The starting design is a 94-residue helical minibinder that lays its first and fourth helices against the strands and nearby loops of its target, a DUF2218 domain-containing protein from Actinomycetaceae. All structures and binding effects here are computed, not measured, and may be mistaken.

Target: MPYPTVSVAHVKTERPGRYAKQLASHMKKKIDTAYDPETNNGFLEFPNRGYCQLTAQTDTLVLRLEALAEEQAHLEHVIGIHLARFGVADQIKVSWERADGTAGDSCGPLTKEEVIAHRRAKEARMAAASA

Starting binder: MKKKLSLKELKRFKKALKKLIIIASQYLNKEISFEEAEKQYKEYLSKAPDPKKYEKAFEELLSGDTHKAYYLLVRLLFKVKKEEKKAKKKEKKQ

Predicted complex (target, then binder):
Amino acid sequence: MPYPTVSVAHVKTERPGRYAKQLASHMKKKIDTAYDPETNNGFLEFPNRGYCQLTAQTDTLVLRLEALAEEQAHLEHVIGIHLARFGVADQIKVSWERADGTAGDSCGPLTKEEVIAHRRAKEARMAAASA
Amino acid sequence: MKKKLSLKELKRFKKALKKLIIIASQYLNKEISFEEAEKQYKEYLSKAPDPKKYEKAFEELLSGDTHKAYYLLVRLLFKVKKEEKKAKKKEKKQ
């Protein structure tokens, strides 16, 4: 049964395949992913929550997210913020457009300082969880 | 009795899988209709050396769950690439 919501982001970059591969590789630690540079196609599978198709086109990475309604905003943010962090040097911005016509989440561009602040906050949370 | 695909069969299977992945992607992106995707999918399935390896992906496409079909095809492509590398190594040792 298909997920009830659809969001699409067109991420402008001269390196769409590079970022698609990086995103899939990073997320592989937590979820099932793949990216094939020969077909310029891949996916992120969020079990029982959503599914994101990755398509590298000329100067654009196309992200198509299908998700449970209650997961849509969160998954848009998870995908978008990771790309924005990967793409600090390229000032990557991810803006989701939802099929229902409402505006989706928007992430980036980020600064190096913002990425450093995020890493420090994550390390603090992980240290507290281990205690 | 084990069934192994030859290097030639693996290359043909890989080529077909790449086309099927693109077909599924075009349908997901609304570039082609379901009827056109089904027509092309059936054509490639009839040419596959082991149609049972495609069967689940085809069933998912027909059910309208194209993201599962896309997922299965991409995973199968990676399996075929791995088997192709093994077959190439055996040929080189001859």

The binder's first helix runs past target Glu38, Thr39, Asn41 and Gln53, while its fourth covers target Phe43 and Tyr51 and reaches Asp32 and Asp36. Each mutant is compared with the template, the best design so far. Edited residues always belong to the binder.

## Positions 74 and 77

Could Val74 to Glu with Leu77 to Phe boost affinity for the target? No, predicted binding falls.

In the fourth helix, Val74 rests on target Phe43 and Leu77 on target Asp36. The mutant cannot be placed reliably, so its contacts are unknown. A carboxylate may be unwelcome against an aromatic ring, but either edit could be responsible. The template stays.

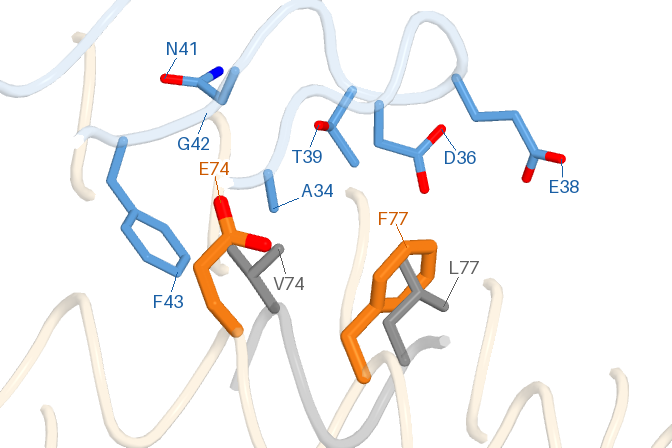
Val74 to Glu and Leu77 to Phe near target Asp36 and Phe43, with old side chains gray, new ones orange and target residues blue. These views use one predicted model apiece and draw its polar contacts as dashes; some don't hold up in repeat predictions, and the text doesn't count them.

## Positions 71 and 74

Would Tyr71 to Lys with Val74 to Ile change how the binder binds? Yes, it is predicted to bind more strongly.

Tyr71 hydrogen-bonds to target Asp32, whereas lysine forms salt bridges with both Asp32 and Glu45 and still lies against Phe43. The larger Ile74 extends its contact from target Phe43 to Asn41 and Gly42. Charge pairing and fuller packing may both contribute, and both edits enter the template.

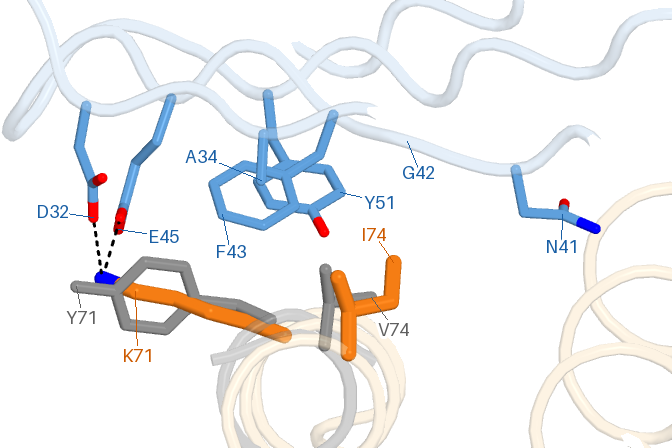
Tyr71 to Lys and Val74 to Ile near target Asp32, Phe43 and Glu45.

## Position 67

What does His67 to Arg do to complex formation? Complex formation is predicted to be favoured.

This fourth-helix histidine touches target Tyr51 and hydrogen-bonds to Glu66. Arginine keeps Tyr51, makes a salt bridge with Glu66, and reaches target Tyr3 and the backbone of Met1. Its length and charge seem to suit this aromatic and acidic corner, although binder Lys71 loses its bridge to target Asp32. Arg67 is carried forward.

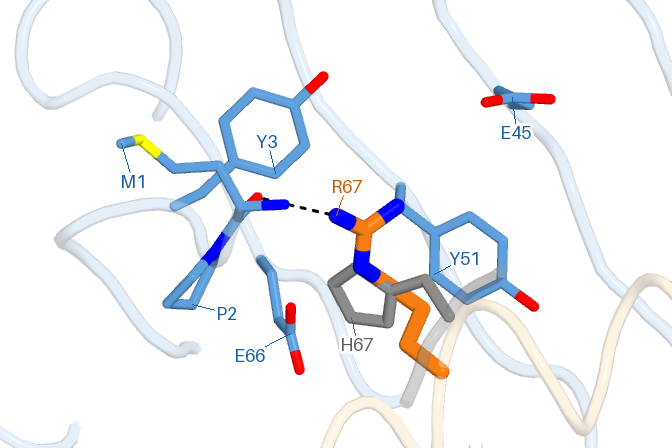
His67 to Arg near target Met1, Tyr3, Tyr51 and Glu66.

## Positions 28, 77 and 81

Can Leu28 to Val, Leu77 to Gly and Lys81 to Glu be regarded as beneficial? No, together they are predicted to be very detrimental.

Val28 preserves leucine's contacts with target Gln53 and Arg64. Gly77 gives up the contact with target Asp36, and glycine tends to weaken helices. Lys81 pairs with target Asp36 and Glu38, while glutamate puts a negative charge beside them. Repulsion is a plausible cause, though not isolated. None is kept.

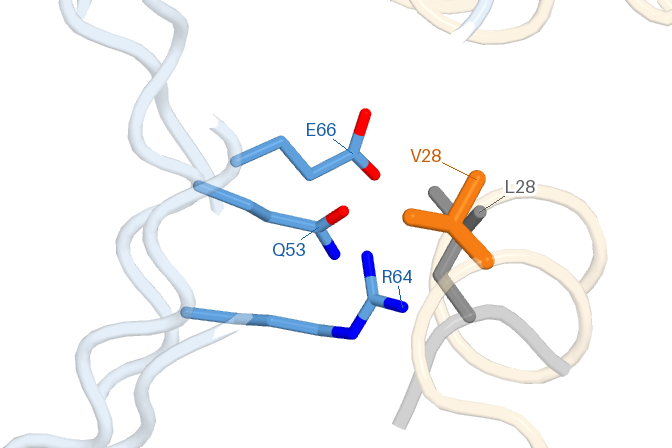
Leu28 to Val near target Gln53 and Arg64.

## Positions 22, 70 and 77

Are Ile22 to Pro, Tyr70 to Phe and Leu77 to Gln a help, a hindrance or neither? A major hindrance, by prediction.

Proline loosens Ile22's contact with target Thr39 and may distort the first helix. Phe70 still packs, but lacks the hydroxyl for tyrosine's hydrogen bonds to target Asn41 and the Gly42 backbone. Gln77 trades contact with target Asp36 for a hydrogen bond to Glu38, which binder Lys18 releases. The blame cannot be divided, and the template stays.

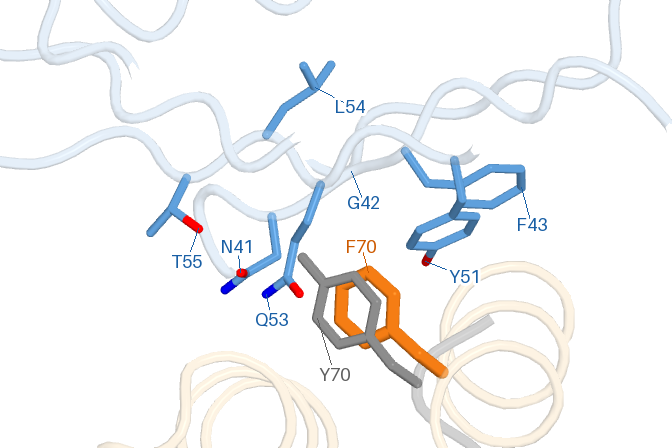
Tyr70 to Phe near target Asn41, Gly42, Phe43 and Gln53.

## Position 77

Could Leu77 to His alone strengthen binding? No, predicted binding stays about level.

Leucine simply rests on target Asp36, while histidine hydrogen-bonds to it and leans on Glu38. Binder Lys18 meanwhile stops packing against target Glu38, so gains and losses may cancel. The edit is not adopted here.

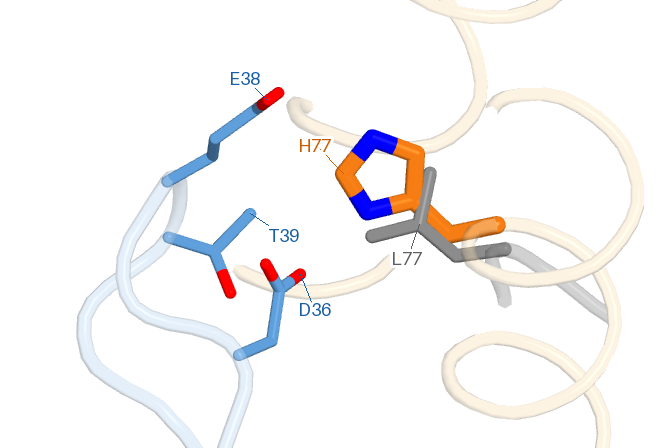
Leu77 to His near target Asp36 and Glu38.

## Positions 30, 70 and 81

Would Lys30 to Arg, Tyr70 to Leu and Lys81 to Val make any difference? Yes, predicted binding is far weaker.

In the loop after the first helix, Arg30 leaves a positive charge near target Arg64, as lysine does. Leu70 loses tyrosine's contacts with target Asn41, Gly42 and Gln53 and only grazes Tyr51. Val81 abandons the salt bridges to target Asp36 and Glu38. These combined losses probably matter, and the mutant is dropped.

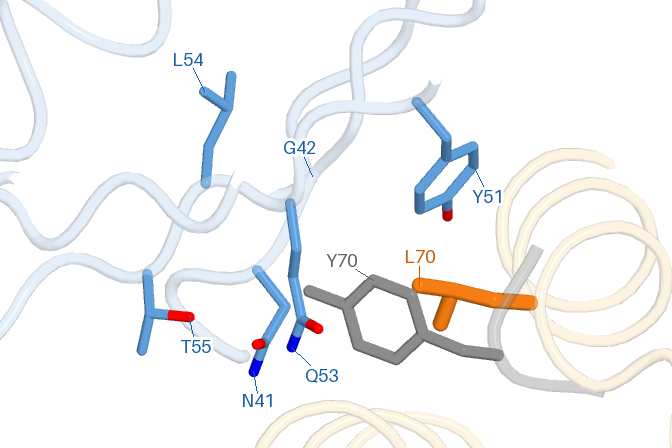
Tyr70 to Leu near target Asn41, Gly42, Tyr51 and Gln53.

## Positions 29, 59 and 77

How do Asn29 to Arg, Glu59 to Lys and Leu77 to His affect complex formation? They are predicted to favour it.

At the end of the first helix, Arg29 retains asparagine's hydrogen bond to target Thr55 and lays its longer chain against Gln53, Thr55 and Arg64. Position 59, in the third helix, has no lasting target contact with either side chain. His77 again engages target Asp36 and Glu38. Since His77 alone changes little, Arg29 is the likeliest contributor, though it is not tested separately. All three join the template.

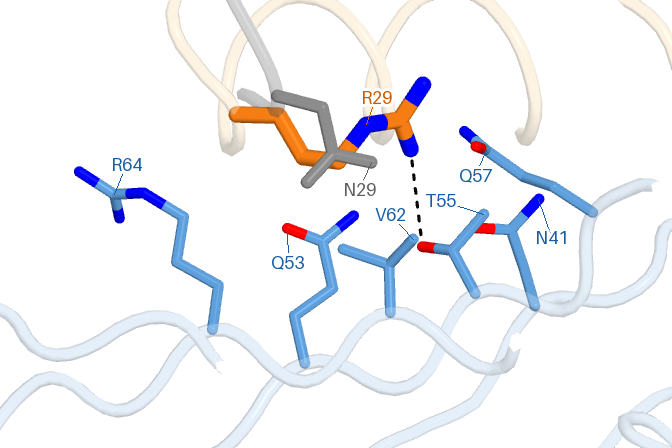
Asn29 to Arg near target Gln53, Thr55 and Arg64.

## Position 70

Does Tyr70 to Asp benefit engagement of the target? No, it is predicted to be severely detrimental.

Tyrosine spans target Asn41, Gly42, Phe43 and Gln53, combining packing with hydrogen bonds. Aspartate offers only a hydrogen bond to target Tyr51. A short, charged side chain appears poorly suited to this sheltered spot on the strands. Tyr70 stays.

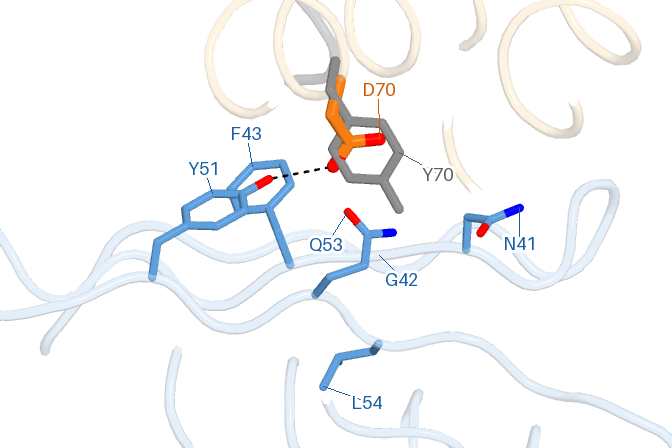
Tyr70 to Asp near target Asn41, Phe43, Tyr51 and Gln53.

## Positions 18 and 28

What is the verdict on Lys18 to Trp with Leu28 to Glu? They are predicted to be a serious hindrance.

In the first helix, Lys18 pairs with target Glu38 and touches Thr39, while the backbone of Leu28 hydrogen-bonds to target Arg64. Tryptophan cannot form a salt bridge, but with no dependable model of the mutant complex, the cause remains uncertain. Neither edit is kept.

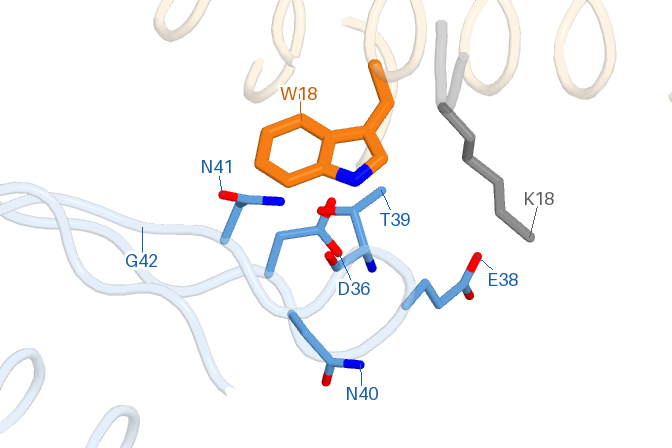
Lys18 to Trp near target Glu38 and Thr39, with the mutant laid onto the template's pose.

## Position 30

Could Lys30 to Glu raise affinity? No, it is predicted to stay much the same.

Lysine only brushes target Arg64, and glutamate forms a salt bridge with it. The pairing may add little because water competes for charges on an exposed loop. The template keeps lysine.

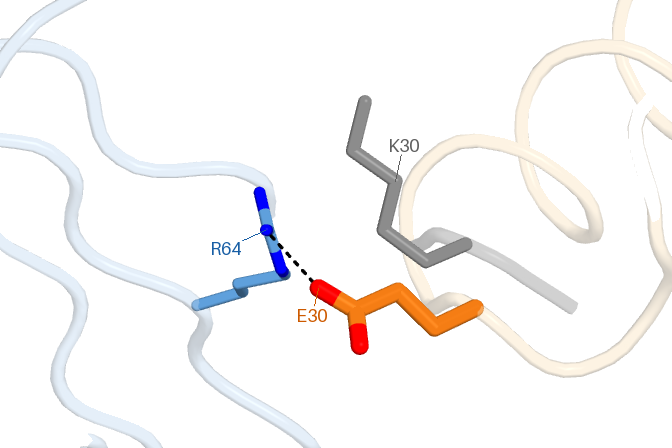
Lys30 to Glu near target Arg64.

## Positions 70 and 78

Would Tyr70 to Ile with Phe78 to Tyr alter binding? No, the prediction is essentially unchanged.

Ile70 gives up tyrosine's network and only skims target Gln53, while Tyr78 loses phenylalanine's contacts with target Tyr35 and Asp36. The first helix gains contacts with target Thr39 and Asn41 but loses others. The contacts do not explain the level result, which suggests that Tyr70 is replaceable in some settings. The template stays.

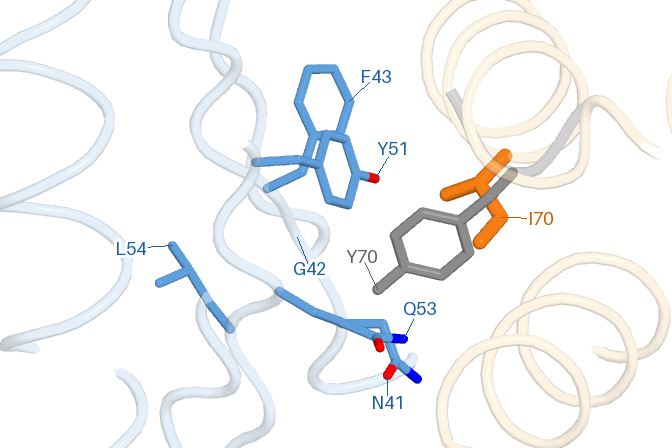
Tyr70 to Ile near target Asn41, Gly42 and Gln53.

## Positions 21, 28 and 78

What follows for the complex from Ile21 to Gln, Leu28 to Asn and Phe78 to Met? Its formation is predicted to be strongly disfavoured.

Gln21 keeps isoleucine's packing on target Thr39 and Asn41 and adds hydrogen bonds to both and to Asp36. Met78 preserves contact with target Tyr35 and Asp36. However, Asn28 loses the backbone bond to target Arg64, and binder Lys18 loses its bridge to target Glu38. The new hydrogen bonds may not repay those losses and the reduced hydrophobic surface. None is retained.

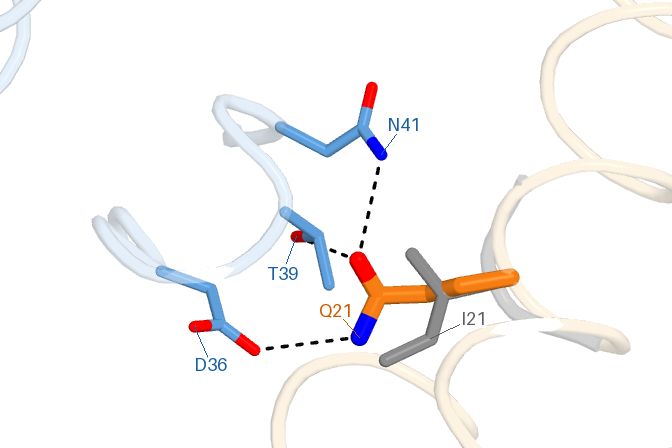
Ile21 to Gln near target Asp36, Thr39 and Asn41.

## Positions 4 and 43

Can Lys4 to Asn with Glu43 to Lys be considered beneficial? No, they are predicted to be inconsequential.

These binder positions, in the opening loop and second helix, have no stable contact with the target before or after, which probably explains the result. The template is unchanged.

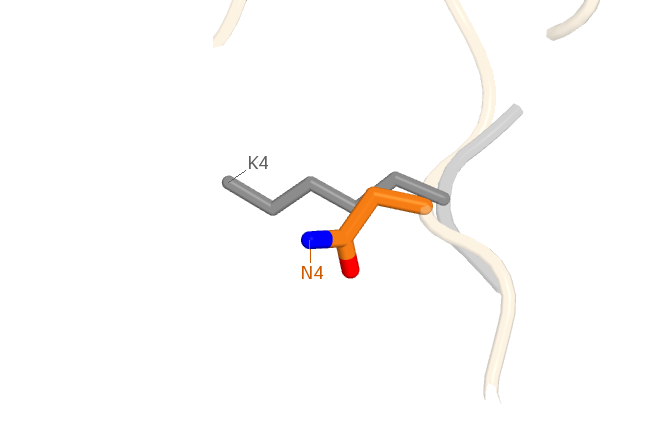
Lys4 to Asn, with no target residue near enough to draw.

## Positions 28, 71 and 81

Do Leu28 to Tyr, Lys71 to Tyr and Lys81 to Ser help or hinder? They are predicted to hinder greatly.

In place of leucine's backbone bond to target Arg64, Tyr28 hydrogen-bonds to Arg64 and Glu66 and touches Gln53. Tyr71 stays on target Phe43 but forfeits the salt bridges to Asp32 and Glu45, and Ser81 lets go of target Asp36 and Glu38. Removing positive charge opposite these acids plausibly outweighs the gains. The mutant is set aside.

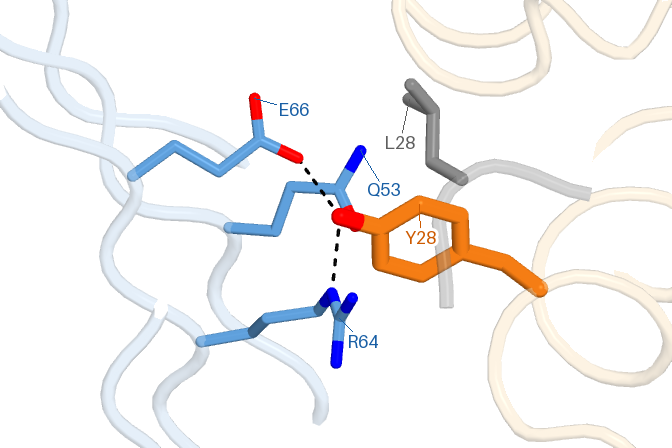
Leu28 to Tyr near target Gln53, Arg64 and Glu66.

## Positions 14 and 65

Could Lys14 to Arg with Asp65 to Glu boost affinity? Yes, predicted binding improves.

In the first helix, Lys14 hardly reaches target Glu38, whereas arginine forms a salt bridge with it. Loop position 65 has no persistent target contact before or after. The new bridge is the likelier explanation, although the edits come together and binder Lys81 loses its bridge to target Asp36. Both are carried forward.

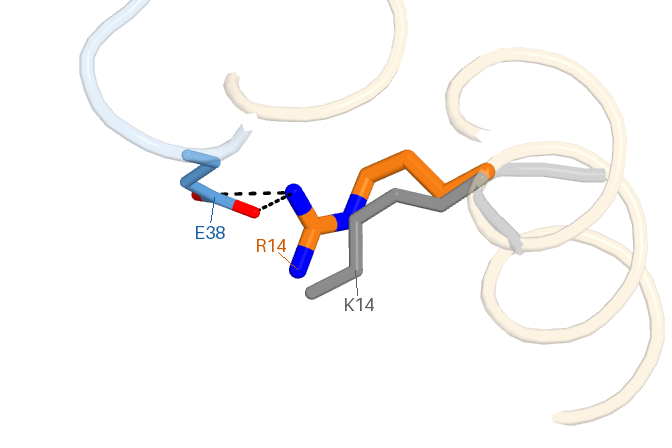
Lys14 to Arg near target Glu38.

## Position 49

Would Pro49 to Ser leave the binder binding any differently? No, hardly at all in the prediction.

Neither side chain holds on to the target from this loop, and any added flexibility seems unimportant. Proline remains.

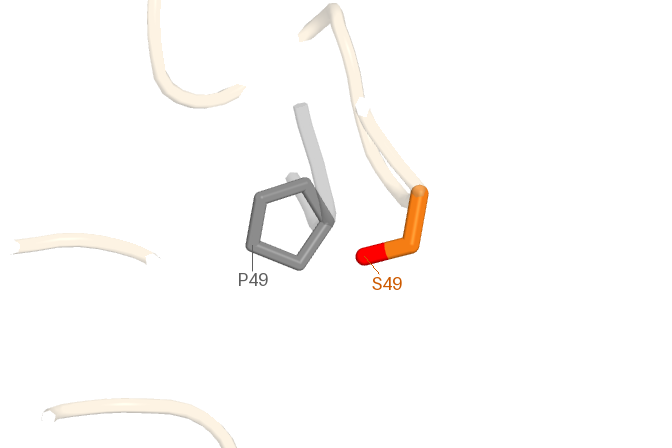
Pro49 to Ser, with the old binder laid onto the new pose and no target residue near enough to draw.

## Position 25

How does Ser25 to Leu affect complex formation? It is predicted to disfavour it sharply.

From the first helix, serine hydrogen-bonds to target Asn41 and Gln53. Leucine merely presses against them, and binder Ile21, Leu28 and Arg29 each lose contact with part of the target. Its bulk probably disturbs a close fit while leaving polar partners unsatisfied. Ser25 stays.

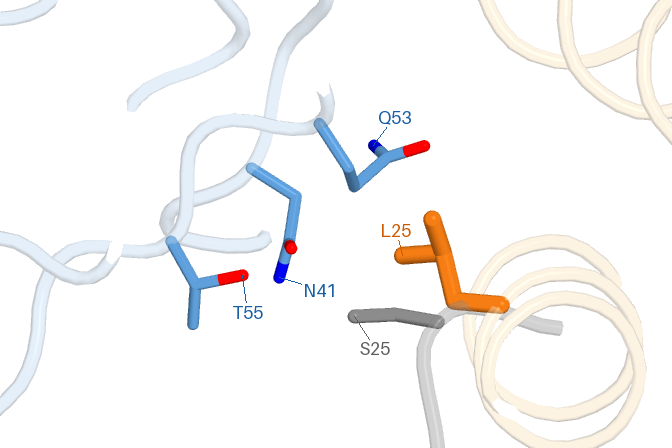
Ser25 to Leu near target Asn41 and Gln53.

## What the target wants

The best design is the mutant that adds Arg14 and Glu65 to the previously adopted Arg29, Lys59, Arg67, Lys71, Ile74 and His77. It is predicted to bind far better than the start, with a confidently modelled interface.

Final binder: MKKKLSLKELKRFRKALKKLIIIASQYLRKEISFEEAEKQYKEYLSKAPDPKKYEKAFKELLSGETRKAYKLLIRLHFKVKKEEKKAKKKEKKQ

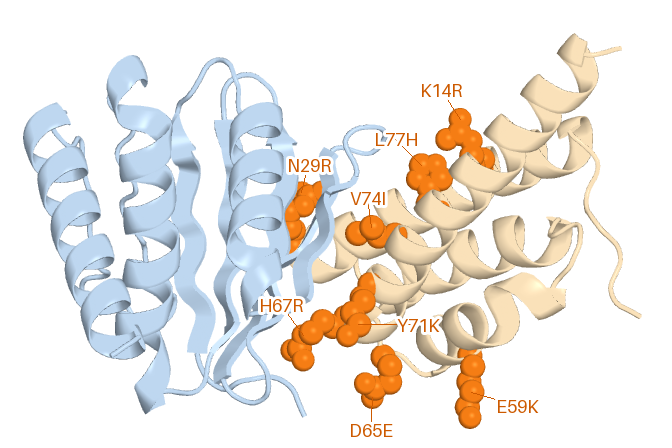
The final complex, with the target pale blue, the binder pale orange and side chains that differ from the start as orange spheres.

The predictions favour positive side chains facing the target's acids: binder Arg14, Lys18 and Lys81 at Glu38, Lys71 and Arg75 at Asp32, Lys71 also at Glu45, and Arg67 at Glu66. Arg67, which also lies against target tyrosines, is the only gain traced to a single edit.

Across the strands, they favour a small polar residue at binder position 25 for target Asn41 and Gln53, a hydrophobic one at 74 over target Phe43, and a long one at 29 along target Thr55. Tyrosine fits position 70, though isoleucine is tolerated alongside Tyr78. Binder Ile21, Leu28, Phe78 and His77 complete the interface, with leucine serving about equally at 77.

The clearest things to avoid are leucine at 25 and aspartate at 70. Every mutant replacing Leu28 or Lys81 also has far weaker predicted binding, although other edits always accompany the change. Extra hydrogen bonds or salt bridges do not guarantee a predicted gain.